User: The target is the UPF0235 protein Desaf_3000 from Desulfovibrionaceae: MKRSSATSAASALPGCVISIEPGVWRLNIWVQPGANRNEPVGLYQDCCKIKLSAPPVDNKANKALVVYIAGLLGLRKNQVLLENGLTSRRKSLLIHSATEPKWSAVMMD

The starting nanobody, numbered sequentially rather than by an antibody scheme: QVQLQESGGGLVQPGGSLRLSCAASGSISKKAVRGWYRQPPGKQREWVATINNDFDKAYADSVKGRFAISRDNAKNTVYLQMNDLKPEDTAVYYCNAIDGHGVSWGQGTQVTVSS

Backbone model:
């Protein structure tokens, strides 16, 4: 009897994460500015939506986002680099890790 | 047409230094994130170093403190300065470029560290 779990691959990567190479992932983020504190709030299209207290439109704000995401994933800040979106709400980050991060940490729970 | 071309590999004694270069064609964005990877004999390709458009850098633990990645955006070229080389650094070294279109890879350059 075959189980009805035909979607076992659905637990692989969330829609905001793309595998680039073994040990390297792209995390797509949509920034919602103006929040009282930084927090993940779930998926928005192909992005993990992240509330931020300041808009990430300059280098300092982008570095704060990188530090925040690294902290959520339990990584050092130099394992997370901004790929794209220097002045945009839509950001792409490259995540470097020998083991796959627990992506739930950048989701709402 | 080759989009990324590595050069600077060769044979070097332990403790020696090499500087690898990776020139990108004009089709490779000057804003791309650039990286170095290596494939040791009989092993899978492994990450070595990455540099973004803001010159932030990341290194694998095995090379931190010995290798330095840099980029020259005017030449669309990235470099890997490899110091204090060890036999375990022997590998084919590949560069890549990551942007919104995808990942481009170079052809590789051999580095052999042997007495």
């Amino acid at each position: 009897m075959k189980r009805s779990s035909a979607t076992s691959a659905a637990s692989a990567l969330p829609g905001c994460v793309i595998s680039i190479e073994p040990g390297v992932w792209r995390l797509n983020i949509w920034v919602q500015p103006g929040a009282n504190r930084n927090e993940p709030v779930g998926l928005y299209q192909d992005c993990c939506k992240i509330k931020l207290s300041a808009p990430p439109v300059d280098n300092k704000a982008n570095k704060a986002l990188v530090v925040y995401i690294a902290g959520l994933l339990g990584l050092r800040k130099n394992q997370v680099l901004l790929e794209n979106g220097l002045t945009s709400r839509r950001k792409s980050l490259l995540i470097h890790s020998a083991t796959e991060p627990k992506w739930s940490a950048v989701m709402m729970d | 047409q080759v989009q990324l071309q590595e050069s600077g590999g060769g044979l070097v004694q332990p403790g020696g230094s090499l500087r690898l270069s990776c020139a990108a064609s004009g089709s490779i964005s000057k804003k791309a994130v650039r990286g170095w990877y290596r494939q040791p004999p009989g092993k899978q390709r492994e990450w070595v170093a990455t540099i973004n458009n803001d010159f932030d850098k990341a290194y694998a633990d095995s090379v931190k403190g010995r290798f330095a990645i840099s980029r020259d955006n005017a030449k669309n070229t990235v470099y890997l300065q490899m110091n204090d080389l060890k036999p375990e650094d022997t590998a084919v070294y590949y560069c890549n470029a990551i942007d919104g279109h995808g990942v481009s890879w170079g052809q590789g350059t051999q580095v052999t560290v042997s007495s």

Advisor: All structures and binding effects here are computed, not measured.

User: The first step is G102S in the binder's CDR3, where the glycine has no steady target contact. Is the prediction better, worse or a tie?

Advisor: Better, so it becomes the current lead. The serine makes no steady contact either, but the backbone hydrogen bond to target R26 moves from binder D99 to G100. Serine is less flexible than glycine and may favor a different loop shape.

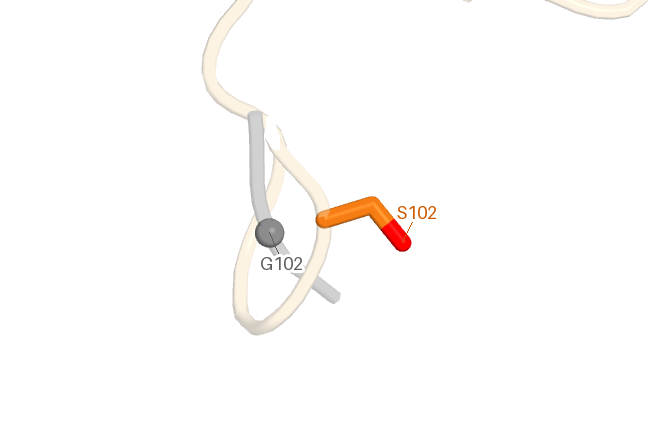
G102S, with no target residue near enough to draw; close-ups show old side chains in gray, new ones in orange and target residues in blue. Dashes in these pictures mark polar contacts in a single prediction; the description keeps to bonds found in a majority of the models.

User: Binder V103, in CDR3, grazes target I20. What does V103A do to predicted affinity?

Advisor: It reduces it. Alanine has no steady contact, so even that light hydrophobic touch may help in this version of the loop.

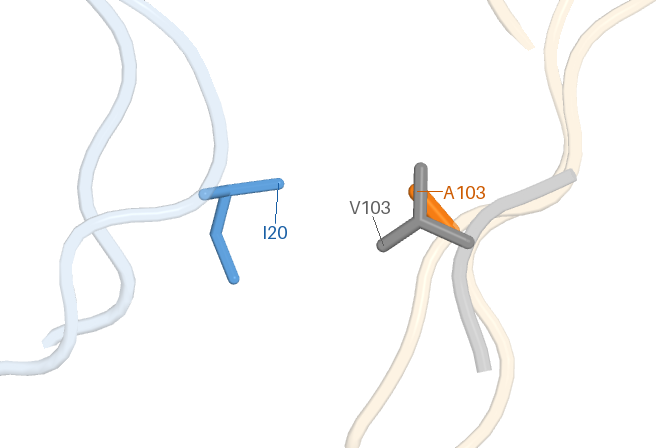
V103A with target I20.

User: Binder T50, in CDR2, packs against target L81 and H96 and hydrogen-bonds to H96. True or false: T50K would cost predicted binding.

Advisor: True, and heavily. Lysine still rests on H96 but loses L81 and the hydrogen bond, and new bonds elsewhere to target N78 and E21 don't compensate. This spot on the target's strands probably suits a compact polar group.

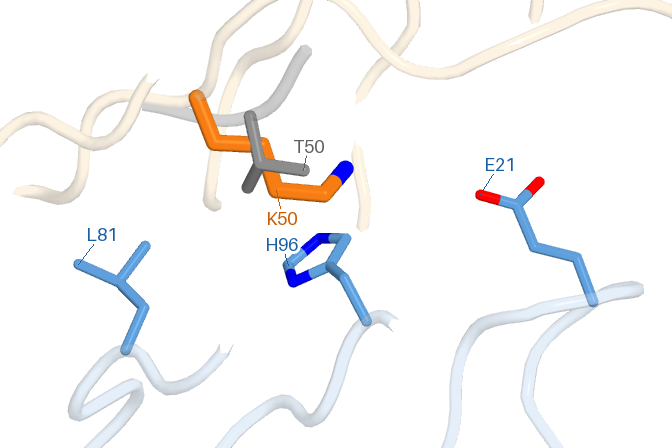
T50K with target E21, L81 and H96.

User: What's the likely effect of replacing that same threonine with glutamine, T50Q?

Advisor: Likely a large loss in binding. No reliable pose emerges, so there are no contacts to interpret. Glutamine is uncharged, which suggests that length or shape matters here.

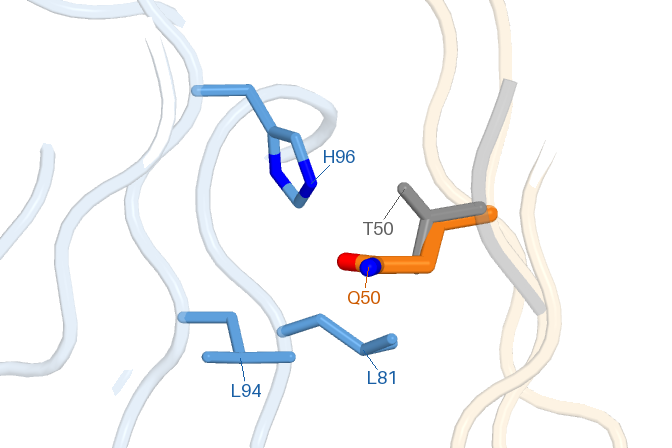
T50Q with target L81, L94 and H96.

User: Binder D56, in CDR2, brushes target L81. How does D56F come out in the predictions: better, worse or tied?

Advisor: Tied. The ring lies against target N59, L82 and L86, and the pose shifts, adding hydrogen bonds to target N78 and H96. Binder T50 loses its hold on H96, however, so gains and losses may cancel.

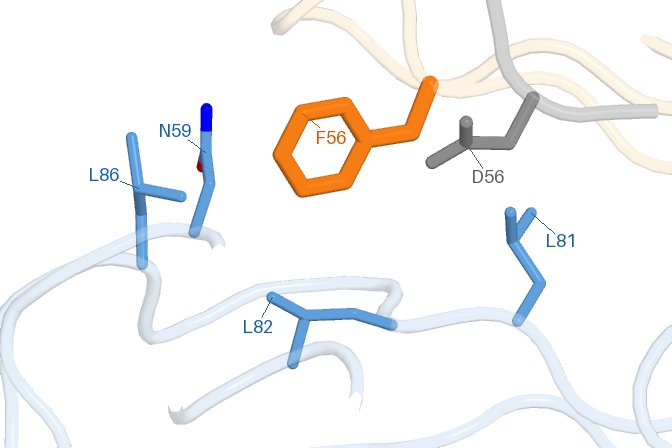
D56F with target N59, L81, L82 and L86.

User: Binder A58, in CDR2, sits against target L81. How does A58H affect computed affinity?

Advisor: It reduces it sharply, leaving no trustworthy pose. A rigid, polar ring may fit poorly beside that leucine.

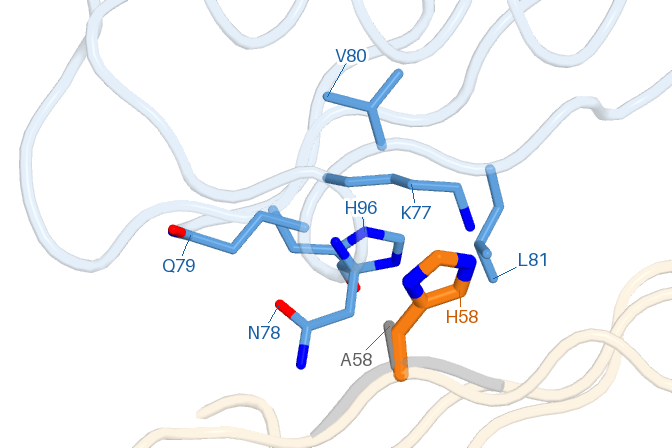
A58H laid onto the earlier pose, with target N78, Q79, L81 and H96.

User: Binder D54, in CDR2, just reaches target L86. Is it true that D54T would lose predicted binding?

Advisor: No, binding is retained. Threonine packs against L86, a sensible partner for its methyl group, but this loop contact seems to add little. The current lead stays.

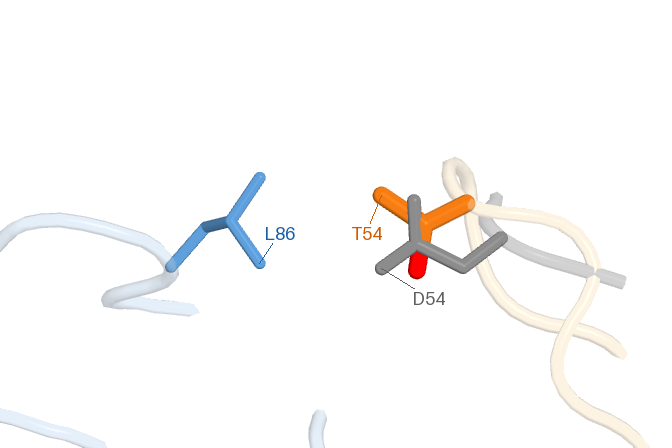
D54T with target L86.

User: Binder I98, in CDR3, packs against target I20 and L94. What should I expect from I98V?

Advisor: Likely no real change. Valine gives up both contacts and only skims target R26 and E83. The contacts don't explain why that costs so little.

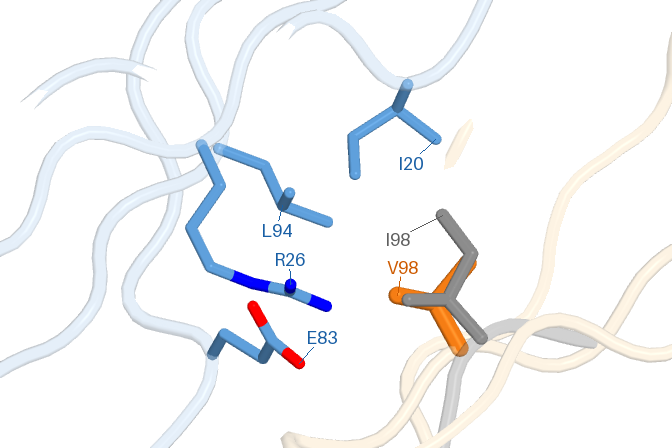
I98V with target I20, R26, E83 and L94.

User: Binder Y59, in CDR2, lightly touches target N78. Would you tag Y59F as predicted better, worse or a tie?

Advisor: A tie. Phenylalanine keeps the same faint contact, so the hydroxyl appears dispensable.

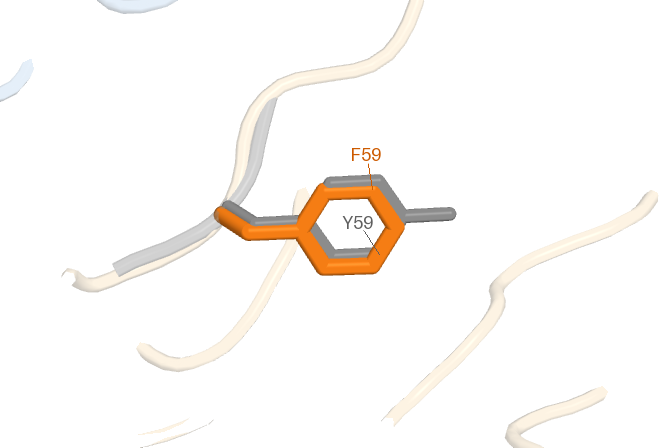
Y59F, with no target residue close enough to draw.

User: Next is T50Q/D56V/K57Y/G100D. In CDR2, T50 holds target L81 and H96, D56 brushes L81, and K57 brushes N78 and L81. In CDR3, G100's backbone bonds to target R26. What happens to modelled affinity?

Advisor: It falls, though less than with T50Q alone. Glutamine here keeps threonine's contacts, V56 packs on L81 and Y57 grazes it, while D100 loses the bond to R26. Either that loss or the longer residue at 50 could be responsible.

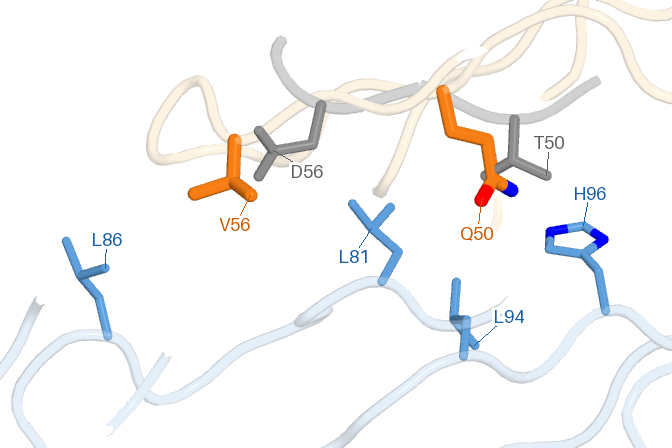
T50Q and D56V from this step, with target L81, L86, L94 and H96.

User: Binder N52, in CDR2, hydrogen-bonds to the backbone of target L82, while D56 and G100 are as before. True or false: N52W/D56L/G100E would weaken predicted binding.

Advisor: True, by a wide margin, and no dependable pose is found. Tryptophan may be too bulky against the target's strand, but the three substitutions can't be separated.

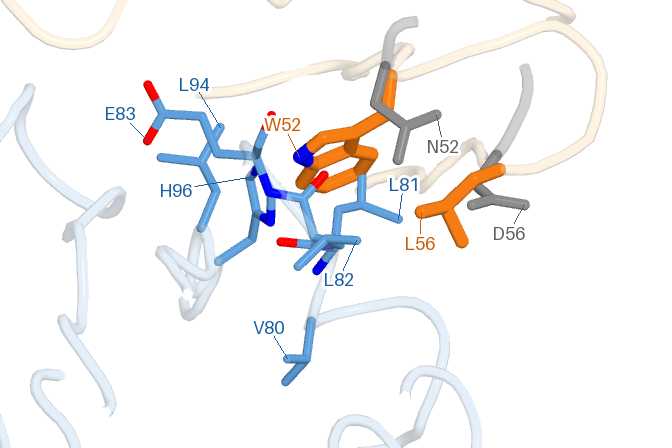
N52W and D56L laid onto the earlier pose, with target L81, L82 and E83.

User: Binder V33, in CDR1, packs on target E83 and L94. What's the likely effect of V33H/T50S/K57S/G100E, which also alters the contacts with target L81, H96, N78 and R26?

Advisor: Likely a large loss, again without a credible pose. Histidine may crowd the surface, and serine lacks threonine's methyl group, but neither is isolated.

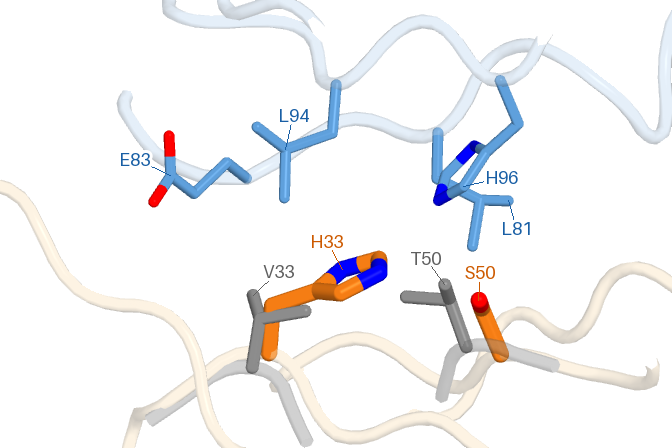
V33H and T50S from this step, with target L81, E83, L94 and H96.

User: Back to binder D56 and its light touch on target L81. Is D56W predicted to be better, worse or level?

Advisor: Level. Tryptophan spreads across target N59, N62, K63, L82 and L86, and hydrogen bonds to N78 and H96 appear elsewhere. As with phenylalanine, more contact brings no clear benefit, so this position seems simply tolerant.

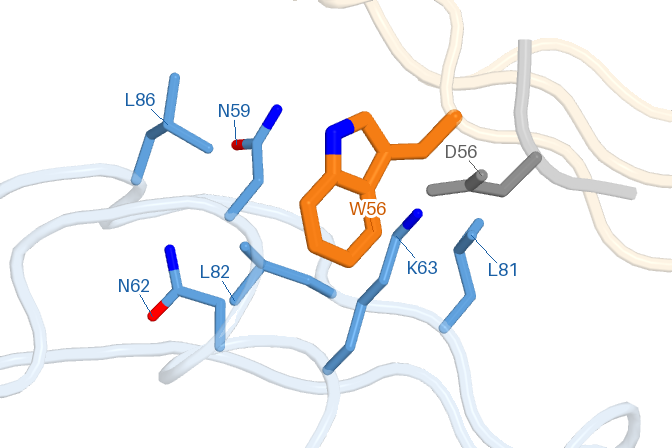
D56W with target N59, N62, K63, L82 and L86.

User: Binder G100 has its backbone bond to target R26. What does G100L do to expected affinity?

Advisor: It raises it, and this becomes the current lead. Leucine packs against target R26 and N84, while binder D99 takes back the backbone bond. The likely gain is nonpolar contact along the arginine's side chain with no net loss of that bond.

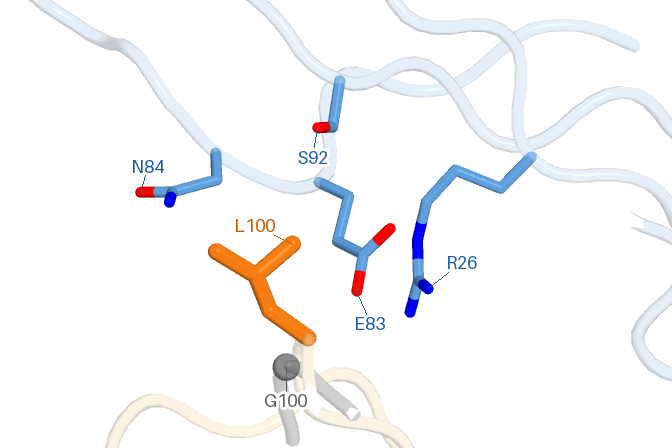
G100L with target R26, E83, N84 and S92.

User: Binder A32, in CDR1, has no steady contact, D56 brushes target L81, and A58 packs on it. True or false: A32S/D56L/A58I would cost predicted binding.

Advisor: False; it gains binding and becomes the current lead. S32 stays out of contact, L56 packs on target L82, and I58 covers target N78, Q79, L81 and H96. The pose shifts, and binder D61 and the backbone of Y59 bond to N78.

Binder R45 loses its salt bridge to target E21, and L100 its packing on R26, but binder K64 also moves away from the like-charged target R76. Aliphatic side chains plausibly suit this leucine-rich strand, though no single substitution can take the credit.

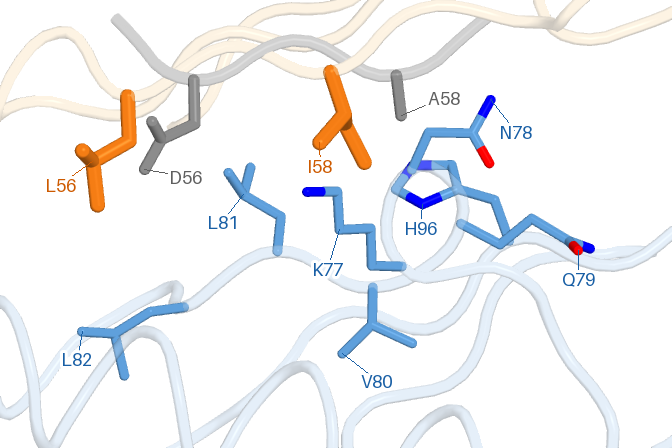
A58I and D56L from this step, with target N78, Q79, L81, L82 and H96.

User: Now V33A/D99L/H101R/V103A. Binder V33 packs on target E83 and L94. In CDR3, D99's backbone bonds to target R26, H101 has no steady contact, and V103 now packs on target E21. What's the likely effect?

Advisor: Likely a gain, and all four carry forward into the current lead. A33 only grazes its old partners, L99 keeps the backbone bond, and R101 skims target I18, S19, I20 and R26. A103 still packs on E21 and adds a backbone bond to it.

Binder N52 gains packing and a backbone bond at target E83, and I98 packs on L94, although I58 leaves H96. Smaller side chains may let the loops settle closer. V103A was unfavorable alone earlier, so either its effect depends on context or the other substitutions outweigh it.

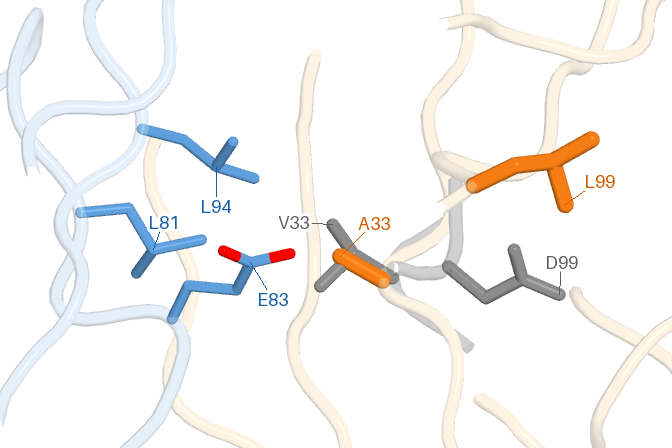
V33A and D99L from this step, with target L81, E83 and L94.

User: Binder I58 lies along target N78 through L81, L100's backbone bonds to R26, and S102 grazes I20 and E21. Is the prediction for I58W/L100W/S102Q better, worse or a tie?

Advisor: Far worse. W100 keeps the backbone bond and Q102 grazes I20, but W58 trades N78, Q79 and V80 for L82. Binder T50 loses H96 and N52 loses its bond to E83, despite new framework contacts with H96 and N78. A ring at 58 may disturb the fit, echoing A58H, though it isn't isolated here.

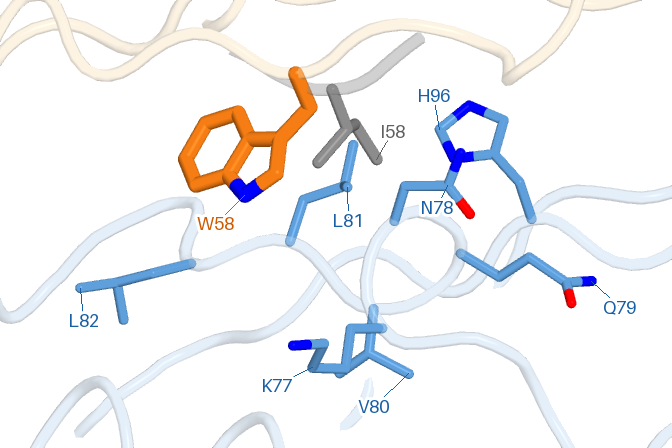
I58W from this step, with target N78, Q79, V80, L81, L82 and H96.

User: Binder N52 bonds to the backbone of target L82 and E83 and packs on E83. How does N52S change predicted affinity?

Advisor: It leaves it about the same, so the current lead stays. Serine loses both bonds but packs against L81 and E83. Binder R101 gains packing on target I18, while T50 loses its packing on H96. The asparagine's bonds appear replaceable.

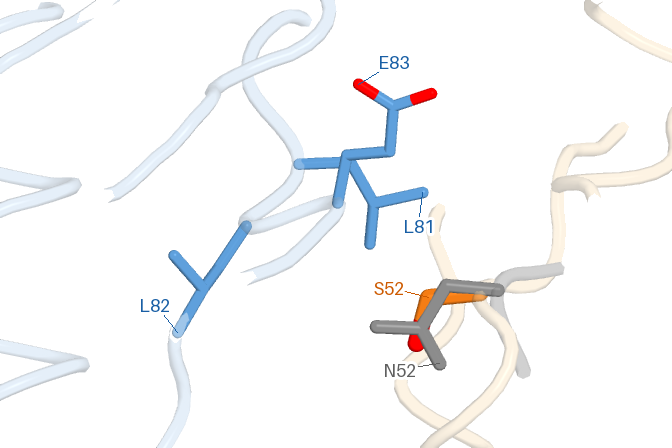
N52S with target L81, L82 and E83.

User: Which design comes out best overall?

Advisor: The one carrying A32S/V33A/D56L/A58I/D99L/G100L/H101R/G102S/V103A. It is predicted to bind far better than the start, with a confidently modelled interface: QVQLQESGGGLVQPGGSLRLSCAASGSISKKSARGWYRQPPGKQREWVATINNDFLKIYADSVKGRFAISRDNAKNTVYLQMNDLKPEDTAVYYCNAILLRSASWGQGTQVTVSS

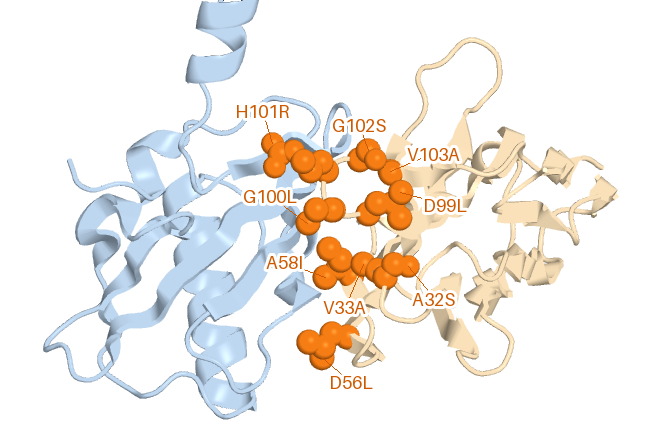
The final complex, with the target pale blue, the binder pale orange and side chains that differ from the start as orange spheres.

User: What does this target want from a binder?

Advisor: The predictions favor close coverage of its strands. Binder T50 is the clearest preference: a compact polar side chain that packs on target L81 and bonds to H96, which binder W47 also contacts. They favor a small residue at 52 beside target L82 and E83, and aliphatic residues at 56 and 58, although those two arrived together. Binder Y59 and D61 hold target N78, and D61 also pairs with R76.

In CDR3, they favor serine at 102 and leucine at 100 over glycine, with backbone bonds from 99 and 100 to target R26. Binder A103 and framework W105 engage target E21. Positions 54, 59 and 98 tolerate the modest changes tried.

The predictions argue against long side chains at 50 and rings at 58. Less certainly, since these came only in combinations, they disfavor bulk at 33 or 52 and acidic residues at 100. Aromatics at 56 add contact without improving predicted binding.